The starting design was a 76-residue minibinder modelled against DNA-directed RNA polymerase subunit beta from Nocardia. It sat with its third helix, the following loop and its fourth helix against a surface made mostly of strands and loops. All structures and effects on binding described here were computed, not measured.

Target sequence, possibly a single domain of the subunit: MSVVNAALGRCHYYRTVCALPCHIDDAGRIAVVVGGSLRAVTVPEPLGQQMRETLSTRSLVGPIVWHRSRRYTFLTGYSPEAEDNSLYASVLLGTNSQIVPPLGTVALPSPGDTDTFRRWIHPARDGFRPSLTTVLDTLLECAR

Starting binder sequence: NKIKKLIETFQEILDDDDDDDDKEEFIKLFEKFIKLIKKSKGGISLQDAYLELTNNEDFIEKSTDKLYKVIKRVLQ

The predicted pose of the binder on its target:
């Protein structure tokens, strides 16, 4: 099975089973596009580890991608309450954390990736994602 | 004016860096960062440009931390 066929198959799995609106980019990597019911928050790995543990103890952990920059991206659902909260903006800047803007992209683990480039910290296995507000509130708890 | 401030801050941080291998990656990252900001004609924030590169490229933490240092100095 070729690497191209494997990437197409995984992209199809992400789209249909995991409800992730992804495509294959010019570099042959799979990426999701944020918007609508899909949102995302990116944080440094140490903070991300704390957030993952907290969400896990509450049974609210969803898909989490690790990036070579040693950052975690939490894939979330939509929450209108969180979009313009200035409290989040200050903590996000101070912790080097960002809400992925609409139409922003997040590279996902692809068949050609090694563990040193991109991997799942918590794999996408179904359509479940915690709300954006849940993840941001968890970030505030862990950053205190 | 903002691009000029970014370049000046980048040069300060680059001049303080002792590791030649990390310098080359940091320079490449900064060039891509400036290109994104210029292409957007001011429509992308510094944080969003940073995020685009850190989520979709393969730059290592040491380089992306240096870029974030540049961003924070400019925003302060």

From binder helix 3, Asp48, Tyr50, Leu51, Thr54 and Asn55 met a patch that included target Thr42, Arg71, Asn96, Gln98 and Pro101. The binder loop from Asn56 to Ile60 ran past target Arg29, Arg68, Ser69 and Arg118, while helix 4 reached target Ser69, Arg70, Leu93 and Asn96. Each trial edited the best binder so far, called the parent sequence.

Trial 1 made K72L in helix 4, where the lysine only grazed target Gly94. Engineered into the parent sequence, the edit left predicted binding about the same and was not kept. Leu72 rested against target Leu93, but this peripheral hydrophobic contact apparently added little.

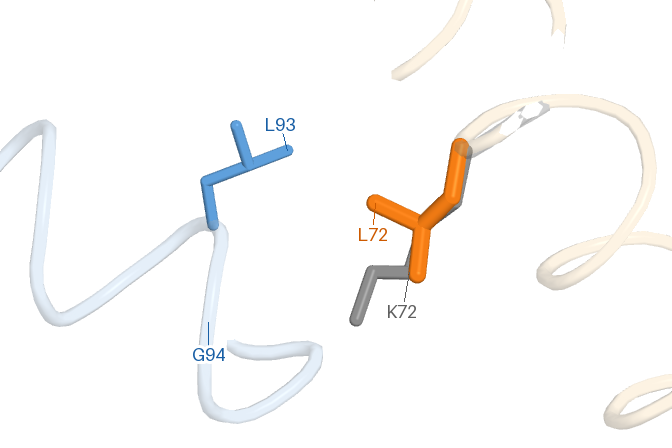
K72L is shown with the old side chain in gray, the new one in orange, and target Leu93 and Gly94 in blue. Each close-up shows one of several predicted models, with close polar atoms joined by dashes; some don't hold up in repeat predictions, and the text doesn't count them.

Trial 2 made N56G in the loop after helix 3. The asparagine had hydrogen-bonded to the target's Thr105 side chain and Thr105 and Ala107 backbone, and through its own backbone to target Arg29. With N56G on the binder, predicted binding was far down against the parent sequence, which was retained. No reliable pose emerged, suggesting that in this background the loop depended on those side-chain bonds.

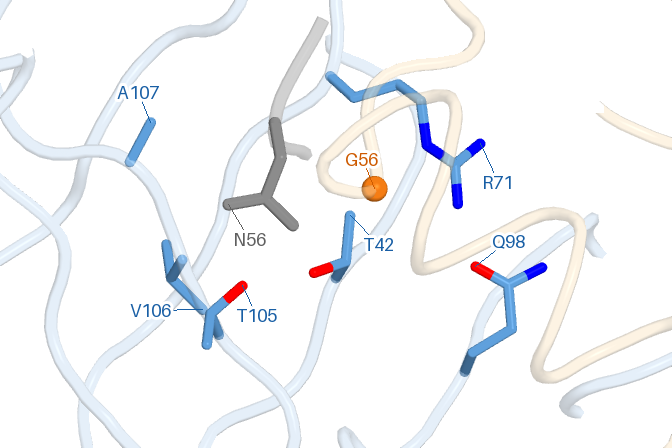
N56G is overlaid on the earlier pose, near target Thr105, Val106 and Ala107.

Trial 3 replaced the same hydrogen-bonding asparagine through N56L. The predicted consequence was greatly weakened binding, and the edit was dropped. The binder could not be placed with confidence. Leucine is close to asparagine in size but has no amide, so filling the space was probably no substitute for polar contacts.

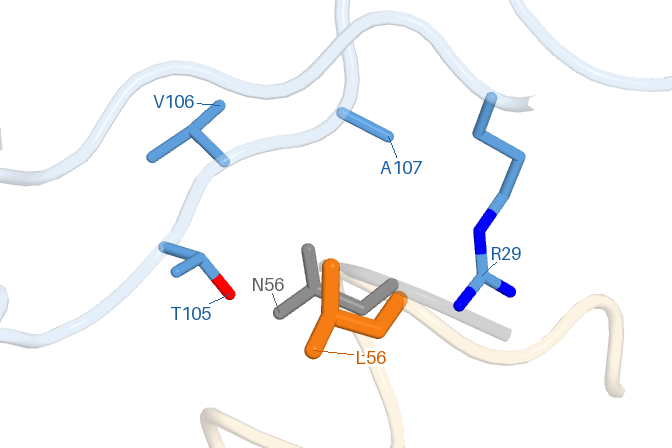
N56L is shown beside target Arg29, Thr105, Val106 and Ala107.

Trial 4 combined G43K/N56G/E61G. On the binder, loop residue Gly43 had no steady target contact, Asn56 held the target strand at Thr105, and Glu61 in helix 4 formed a salt bridge with target Arg70. Introduced into the parent sequence, the edits sharply loosened predicted binding and were discarded. No dependable pose was found. Losing two polar anchors was a plausible cause, though N56G alone had already been very costly.

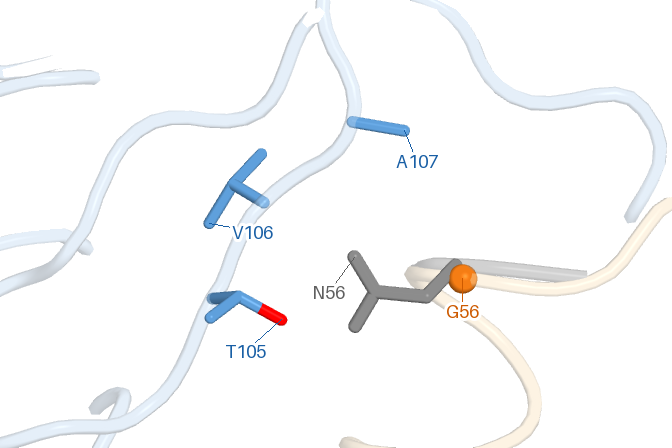
N56G is overlaid on the earlier pose beside target Thr105, Val106 and Ala107.

Trial 5 made N55H at the end of helix 3. The asparagine had hydrogen-bonded to target Thr42, lain against Thr42 and His67, and paired backbone to backbone with target Ala107. With N55H on the binder, modelled binding fell far below that of the parent sequence, which stayed in place. The pose was unresolved, perhaps because a rigid imidazole ring fitted this site poorly.

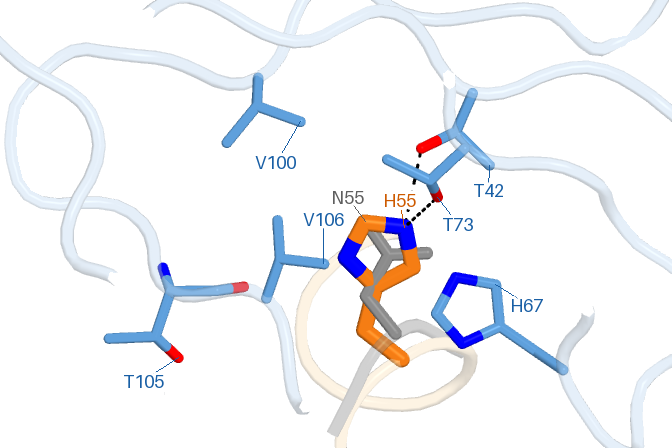
N55H is shown among target Thr42, His67, Thr73 and Val106.

Trial 6 combined D17V/L51A/N56G. Binder Asp17 lay in a loop without steady target contact, Leu51 in helix 3 leaned on target Thr42, Gln98 and Val100, and Asn56 bonded to target Arg29, Thr105 and Ala107. The predicted consequence was strengthened binding, and this variant became the parent sequence. Val17 stayed uninvolved, Ala51 touched only target Gln98, and Gly56 kept just the backbone bond to target Arg29. Elsewhere, binder Glu52 gained a hydrogen bond to the target Thr105 backbone, while Thr54 and Asn55 gained packing against target Ser69 and Val106, respectively. Because N56G alone had fared badly, its effect evidently depended on its companions. Smaller residues at both 51 and 56 may have let helix 3 settle differently, but no single edit could be credited.

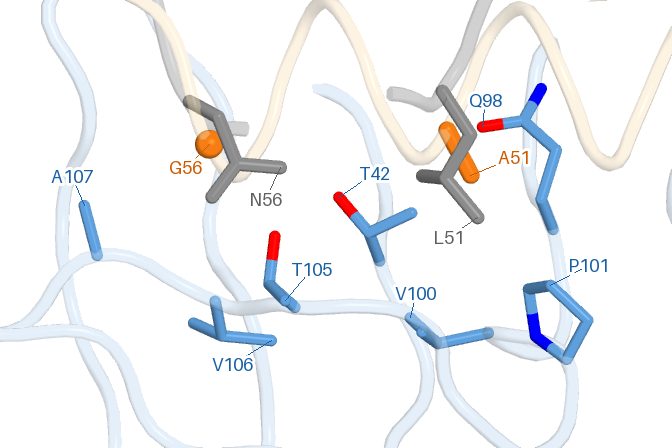
L51A and N56G are shown with target Thr42, Gln98, Val100, Thr105 and Ala107.

Trial 7 made E61G, removing the glutamate that lay against target Arg70 and paired with its charge. Engineered into the new parent sequence, the edit greatly loosened predicted binding and was rejected. No convincing pose remained. The lost salt bridge was a likely cause, although glycine could also have frayed the start of helix 4.

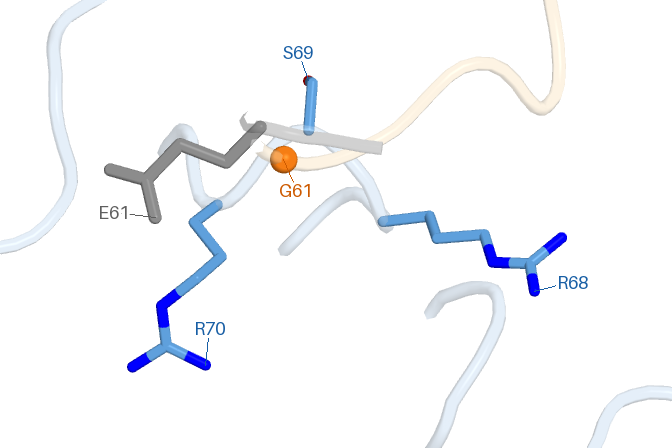
E61G is overlaid on the earlier pose, near target Arg68, Ser69 and Arg70.

Trial 8 combined Y50W/Y68L/L75M. Binder Tyr50 had hydrogen-bonded to target Asn96 and touched Gln98. In helix 4, Tyr68 had bonded to the target Leu93 backbone and rested on Asn96, while Leu75 brushed target Leu93. With these edits on the binder, predicted binding was far down, and the parent sequence stood. Trp50 lay against target Arg71 and Gln98, Leu68 scarcely reached target Asn96, and Met75 had no steady partner. The loss of both tyrosine hydrogen bonds probably outweighed the new packing.

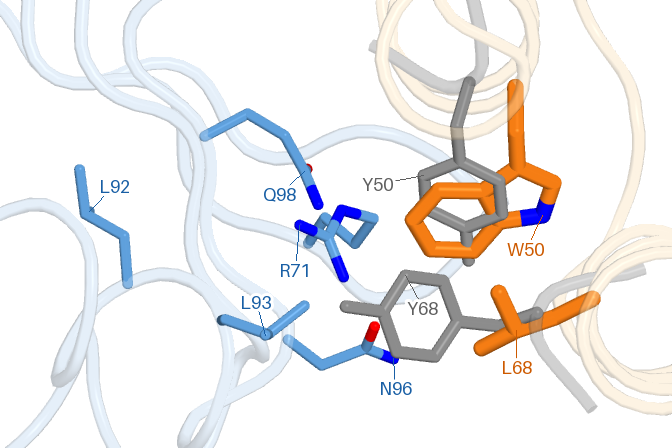
Y50W and Y68L are shown with target Arg71, Leu93, Asn96 and Gln98.

Trial 9 made Q47A/Y50N/E52V in helix 3, where the old residues hydrogen-bonded to target Gln98, Asn96 and Thr105, respectively. The computed consequence was much weaker binding, and the edits were set aside. The variant had no trustworthy pose. Alanine and valine cannot form side-chain hydrogen bonds, and asparagine lacks the reach of tyrosine, so several polar links may have failed together.

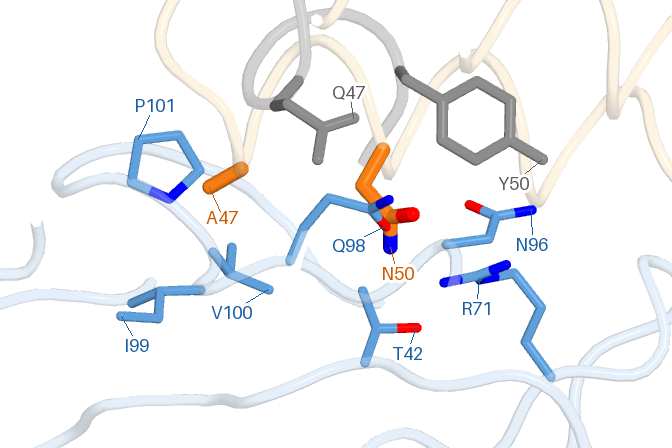
Q47A and Y50N are overlaid on the earlier pose, near target Arg71, Asn96 and Gln98.

Trial 10 made I60P at the loop residue lying against target Arg68. Built into the parent sequence, it loosened predicted binding severely and was not kept. Pro60 still touched target Arg68, but binder Gln47 lost its hydrogen bond to target Gln98, and Thr54 its packing against target Ser69. Proline's restricted backbone may have shifted how helix 3 sat.

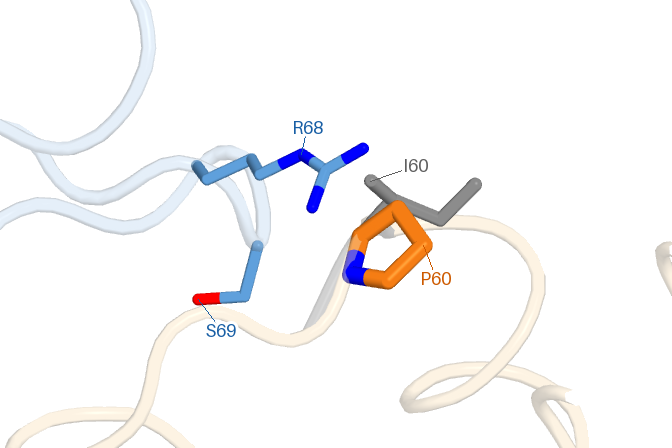
I60P is shown beside target Arg68 and Ser69.

Trial 11 combined T54Q/I60Q/L75Y. Binder Thr54 had nestled against target Ser69 and Arg71, bonding to the serine through its backbone; Ile60 had met target Arg68, and Leu75 had skimmed target Leu93. With these edits on the binder, expected binding was far below that of the parent sequence, which was retained. No pose was well defined. Flexible glutamines may have been poor replacements for two compact, branched residues, though the edits were not separated.

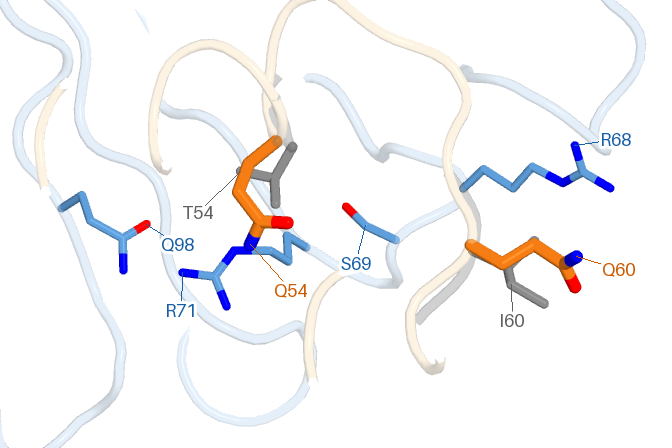
T54Q and I60Q are shown with target Arg68, Ser69, Arg71 and Gln98.

Trial 12 combined Q47Y/G56F/D58E. Binder Gln47 had hydrogen-bonded to target Gln98, and Gly56 to target Arg29. Loop residue Asp58 had formed salt bridges with target Arg29 and Arg118, a backbone bond to Arg68 and a contact with Phe117. The predicted consequence was greatly weakened binding, and the edits were dropped. Tyr47 moved to target Leu93, Phe56 lay against target Arg29, Ala31 and Ala107 with a backbone bond to Arg118, and Glu58 kept the aspartate's partners. Binder Tyr50, however, lost hold of target Asn96, so the added bulk may have displaced helix 3.

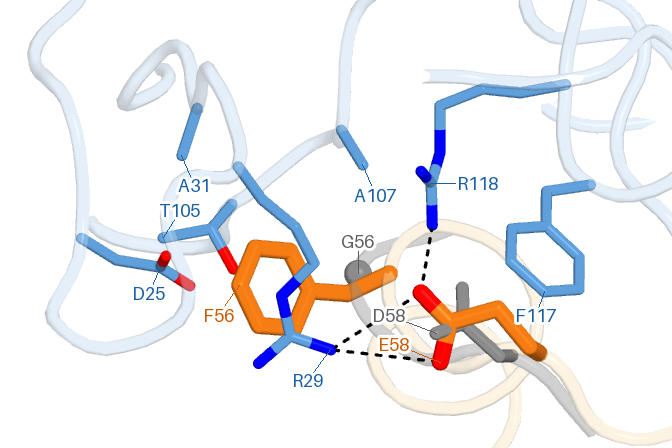
G56F and D58E are shown with target Arg29, Ala31, Ala107, Phe117 and Arg118.

Trial 13 isolated D58E, at the aspartate bridging target Arg29 and Arg118. Engineered into the parent sequence, it sharply loosened modelled binding and was rejected. The binder had no reliable placement. Since charge was unchanged, side-chain length probably mattered, even though glutamate had reached both arginines in the previous trial.

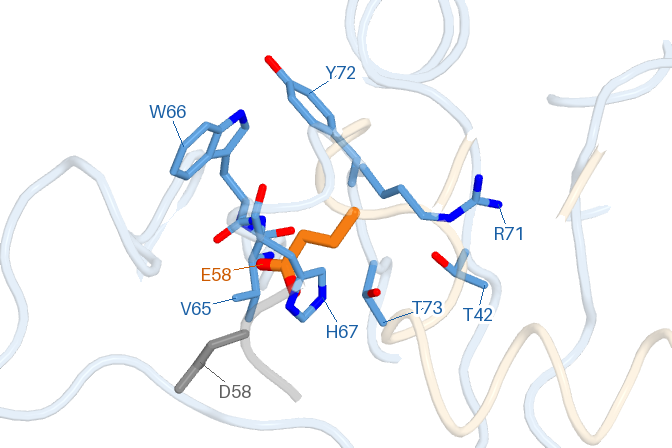
D58E is overlaid on the earlier pose, with target Thr42, Trp66, His67 and Arg71 drawn.

Trial 14 combined T54S/I60P/E61G, at binder residues that together contacted the target stretch from Arg68 to Arg71. With these edits on the binder, predicted binding was far down, leaving the parent sequence unchanged. The pose was uncertain. I60P and E61G had each been very damaging alone, so nothing could be concluded about serine at 54.

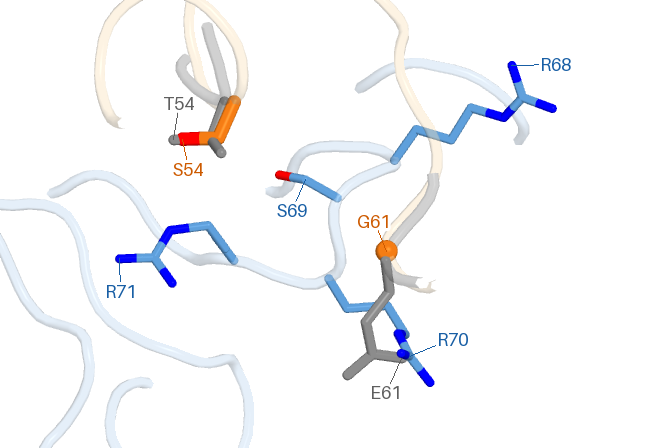
T54S and E61G are shown with target Arg68, Ser69, Arg70 and Arg71.

Trial 15 made D48L in helix 3, where the aspartate rested on target Pro101. The predicted consequence was weakened binding, and the edit was not kept. Leu48 preserved that contact and binder Glu61 gained one with target Ser69, but Gln47 left target Gln98 for Leu93, and Asp58 lost its backbone bond to target Arg68. A more hydrophobic partner for the proline apparently came at the cost of hydrogen bonds elsewhere.

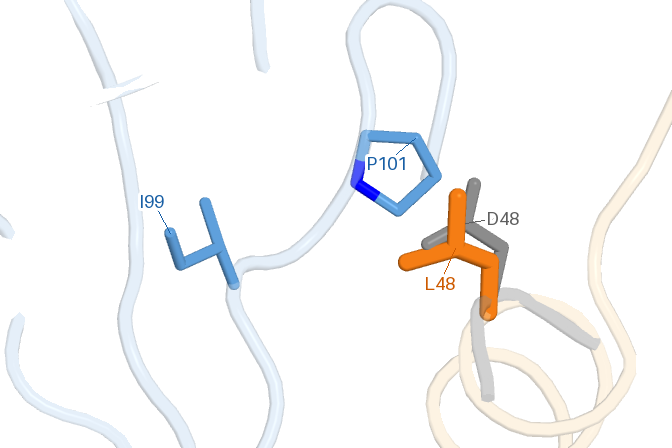
D48L is shown beside target Ile99 and Pro101.

Trial 16 combined D48N/E57F/K72L. Binder Asp48 had touched target Pro101, loop residue Glu57 had formed a salt bridge with target Arg29, and Lys72 had grazed target Leu93. Introduced into the parent sequence, the edits greatly loosened predicted binding and were discarded. Asn48 stayed on the proline and Leu72 met target Leu93, but Phe57 only brushed target Arg29 and Arg118, and binder Gln47 lost its bond to target Gln98. As K72L had been roughly neutral earlier, removing the two acidic residues was the likelier cause.

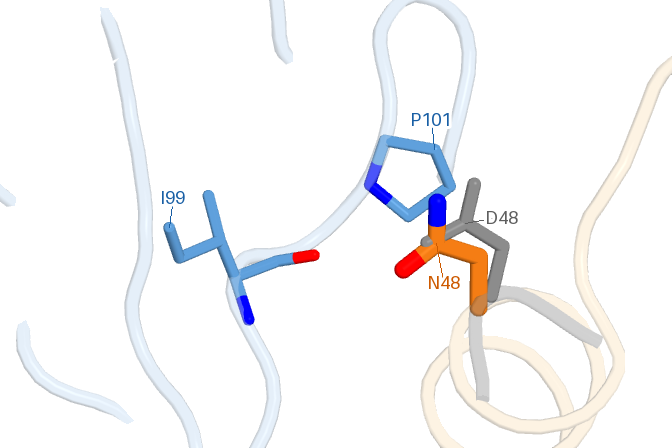
D48N is shown beside target Ile99 and Pro101.

Trial 17 made N55I. In the parent sequence, Asn55 hydrogen-bonded to target Thr42 and Thr73, lay against Thr42 and Val106, and paired with the target Ala107 backbone. The predicted consequence was strengthened binding, and the variant became the parent sequence. Ile55 kept the backbone pairing, fitted against target Thr42 and His67, and added a backbone hydrogen bond to His67. The gain came although binder Glu57 lost its salt bridge to target Arg29 and Thr54 its packing against target Ser69. A compact, branched hydrophobic side chain probably filled this site better than an amide or the histidine ring tried in the starting background.

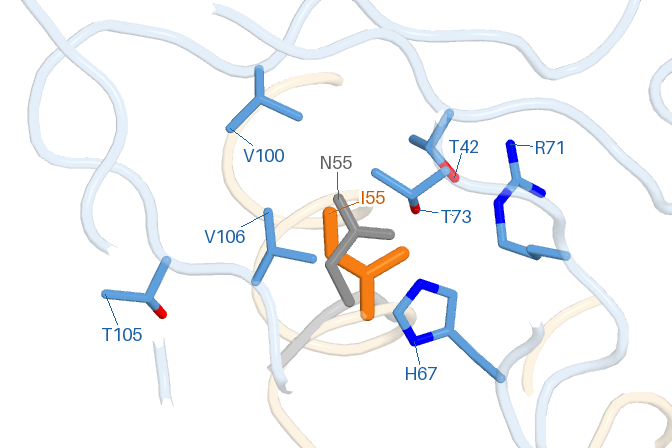
N55I is shown among target Thr42, His67, Thr73 and Val106.

Trial 18 made Q47S/E52D/I55W in helix 3. Binder Gln47 now bonded to target Gln98 and the Ser97 backbone, Glu52 lightly touched target Gly104 and Thr105, and Ile55 sat against target Thr42 and His67. With these edits on the binder, computed binding fell far below that of the parent sequence, which was retained. No credible pose emerged. Tryptophan may have overfilled the site, in keeping with the histidine result, but the two shortened side chains could also have contributed.

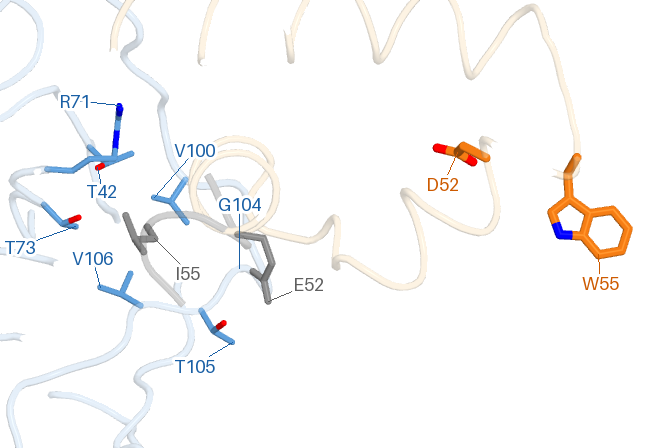
E52D and I55W are overlaid on the earlier pose, near target Thr42, Thr73, Gly104 and Thr105.

Trial 19 made F59E at a loop residue whose only target contact was a backbone-to-backbone hydrogen bond with Ser69. The predicted consequence was much weaker binding, and the edit was dropped. The binder could not be placed reliably. The contacts did not explain this, since glutamate has the same backbone; the ring may have supported the binder's own fold.

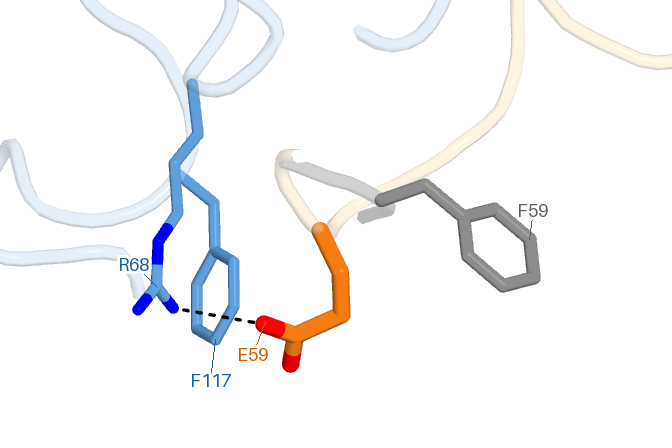
F59E is shown with target Arg68 and Phe117.

The best design overall carried D17V/L51A/N55I/N56G, from trials 6 and 17. It was predicted to bind far better than the starting design, and its interface was modelled with confidence.

Final binder sequence: NKIKKLIETFQEILDDVDDDDDKEEFIKLFEKFIKLIKKSKGGISLQDAYAELTIGEDFIEKSTDKLYKVIKRVLQ

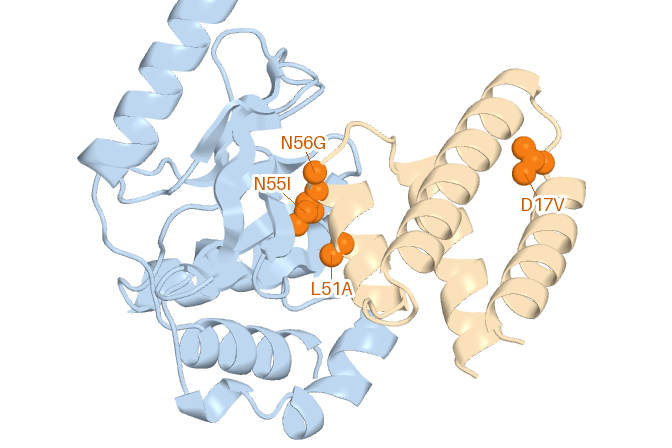
The final complex is shown with the target in pale blue, the binder in pale orange and the side chains that differ from the start as orange spheres.

Against this target, the predictions favored compact residues around the end of binder helix 3. Isoleucine at 55, against target Thr42 and His67, was the only gain traced to a single edit. Alanine at 51 and glycine at 56 were favored as part of a set that included valine at 17, whereas replacing Asn56 alone was strongly disfavored. Backbone hydrogen bonds from binder positions 54, 55, 56, 58 and 59 ran through this region, so its shape probably mattered as much as its side chains.

The predictions also favored acidic residues facing the target's arginines: aspartate rather than glutamate at 58 for target Arg29 and Arg118, and glutamate at 61 for target Arg70. Between them, binder Phe59 and Ile60 were best left in place, as was Asp48 against target Pro101. Binder Gln47, Tyr50 and Tyr68 supplied hydrogen bonds to the target stretch from Leu93 to Gln98, and Thr54 lay against target Arg71, although these four were changed only in combinations. The changes to avoid, by these predictions, were aromatic rings at 55, leucine at 48, glutamate at 58 or 59, proline at 60 and glycine at 61. Added hydrophobic contact brought no predicted benefit at the rim near target Leu93, and was favored only at position 55, where the backbone bonds were preserved.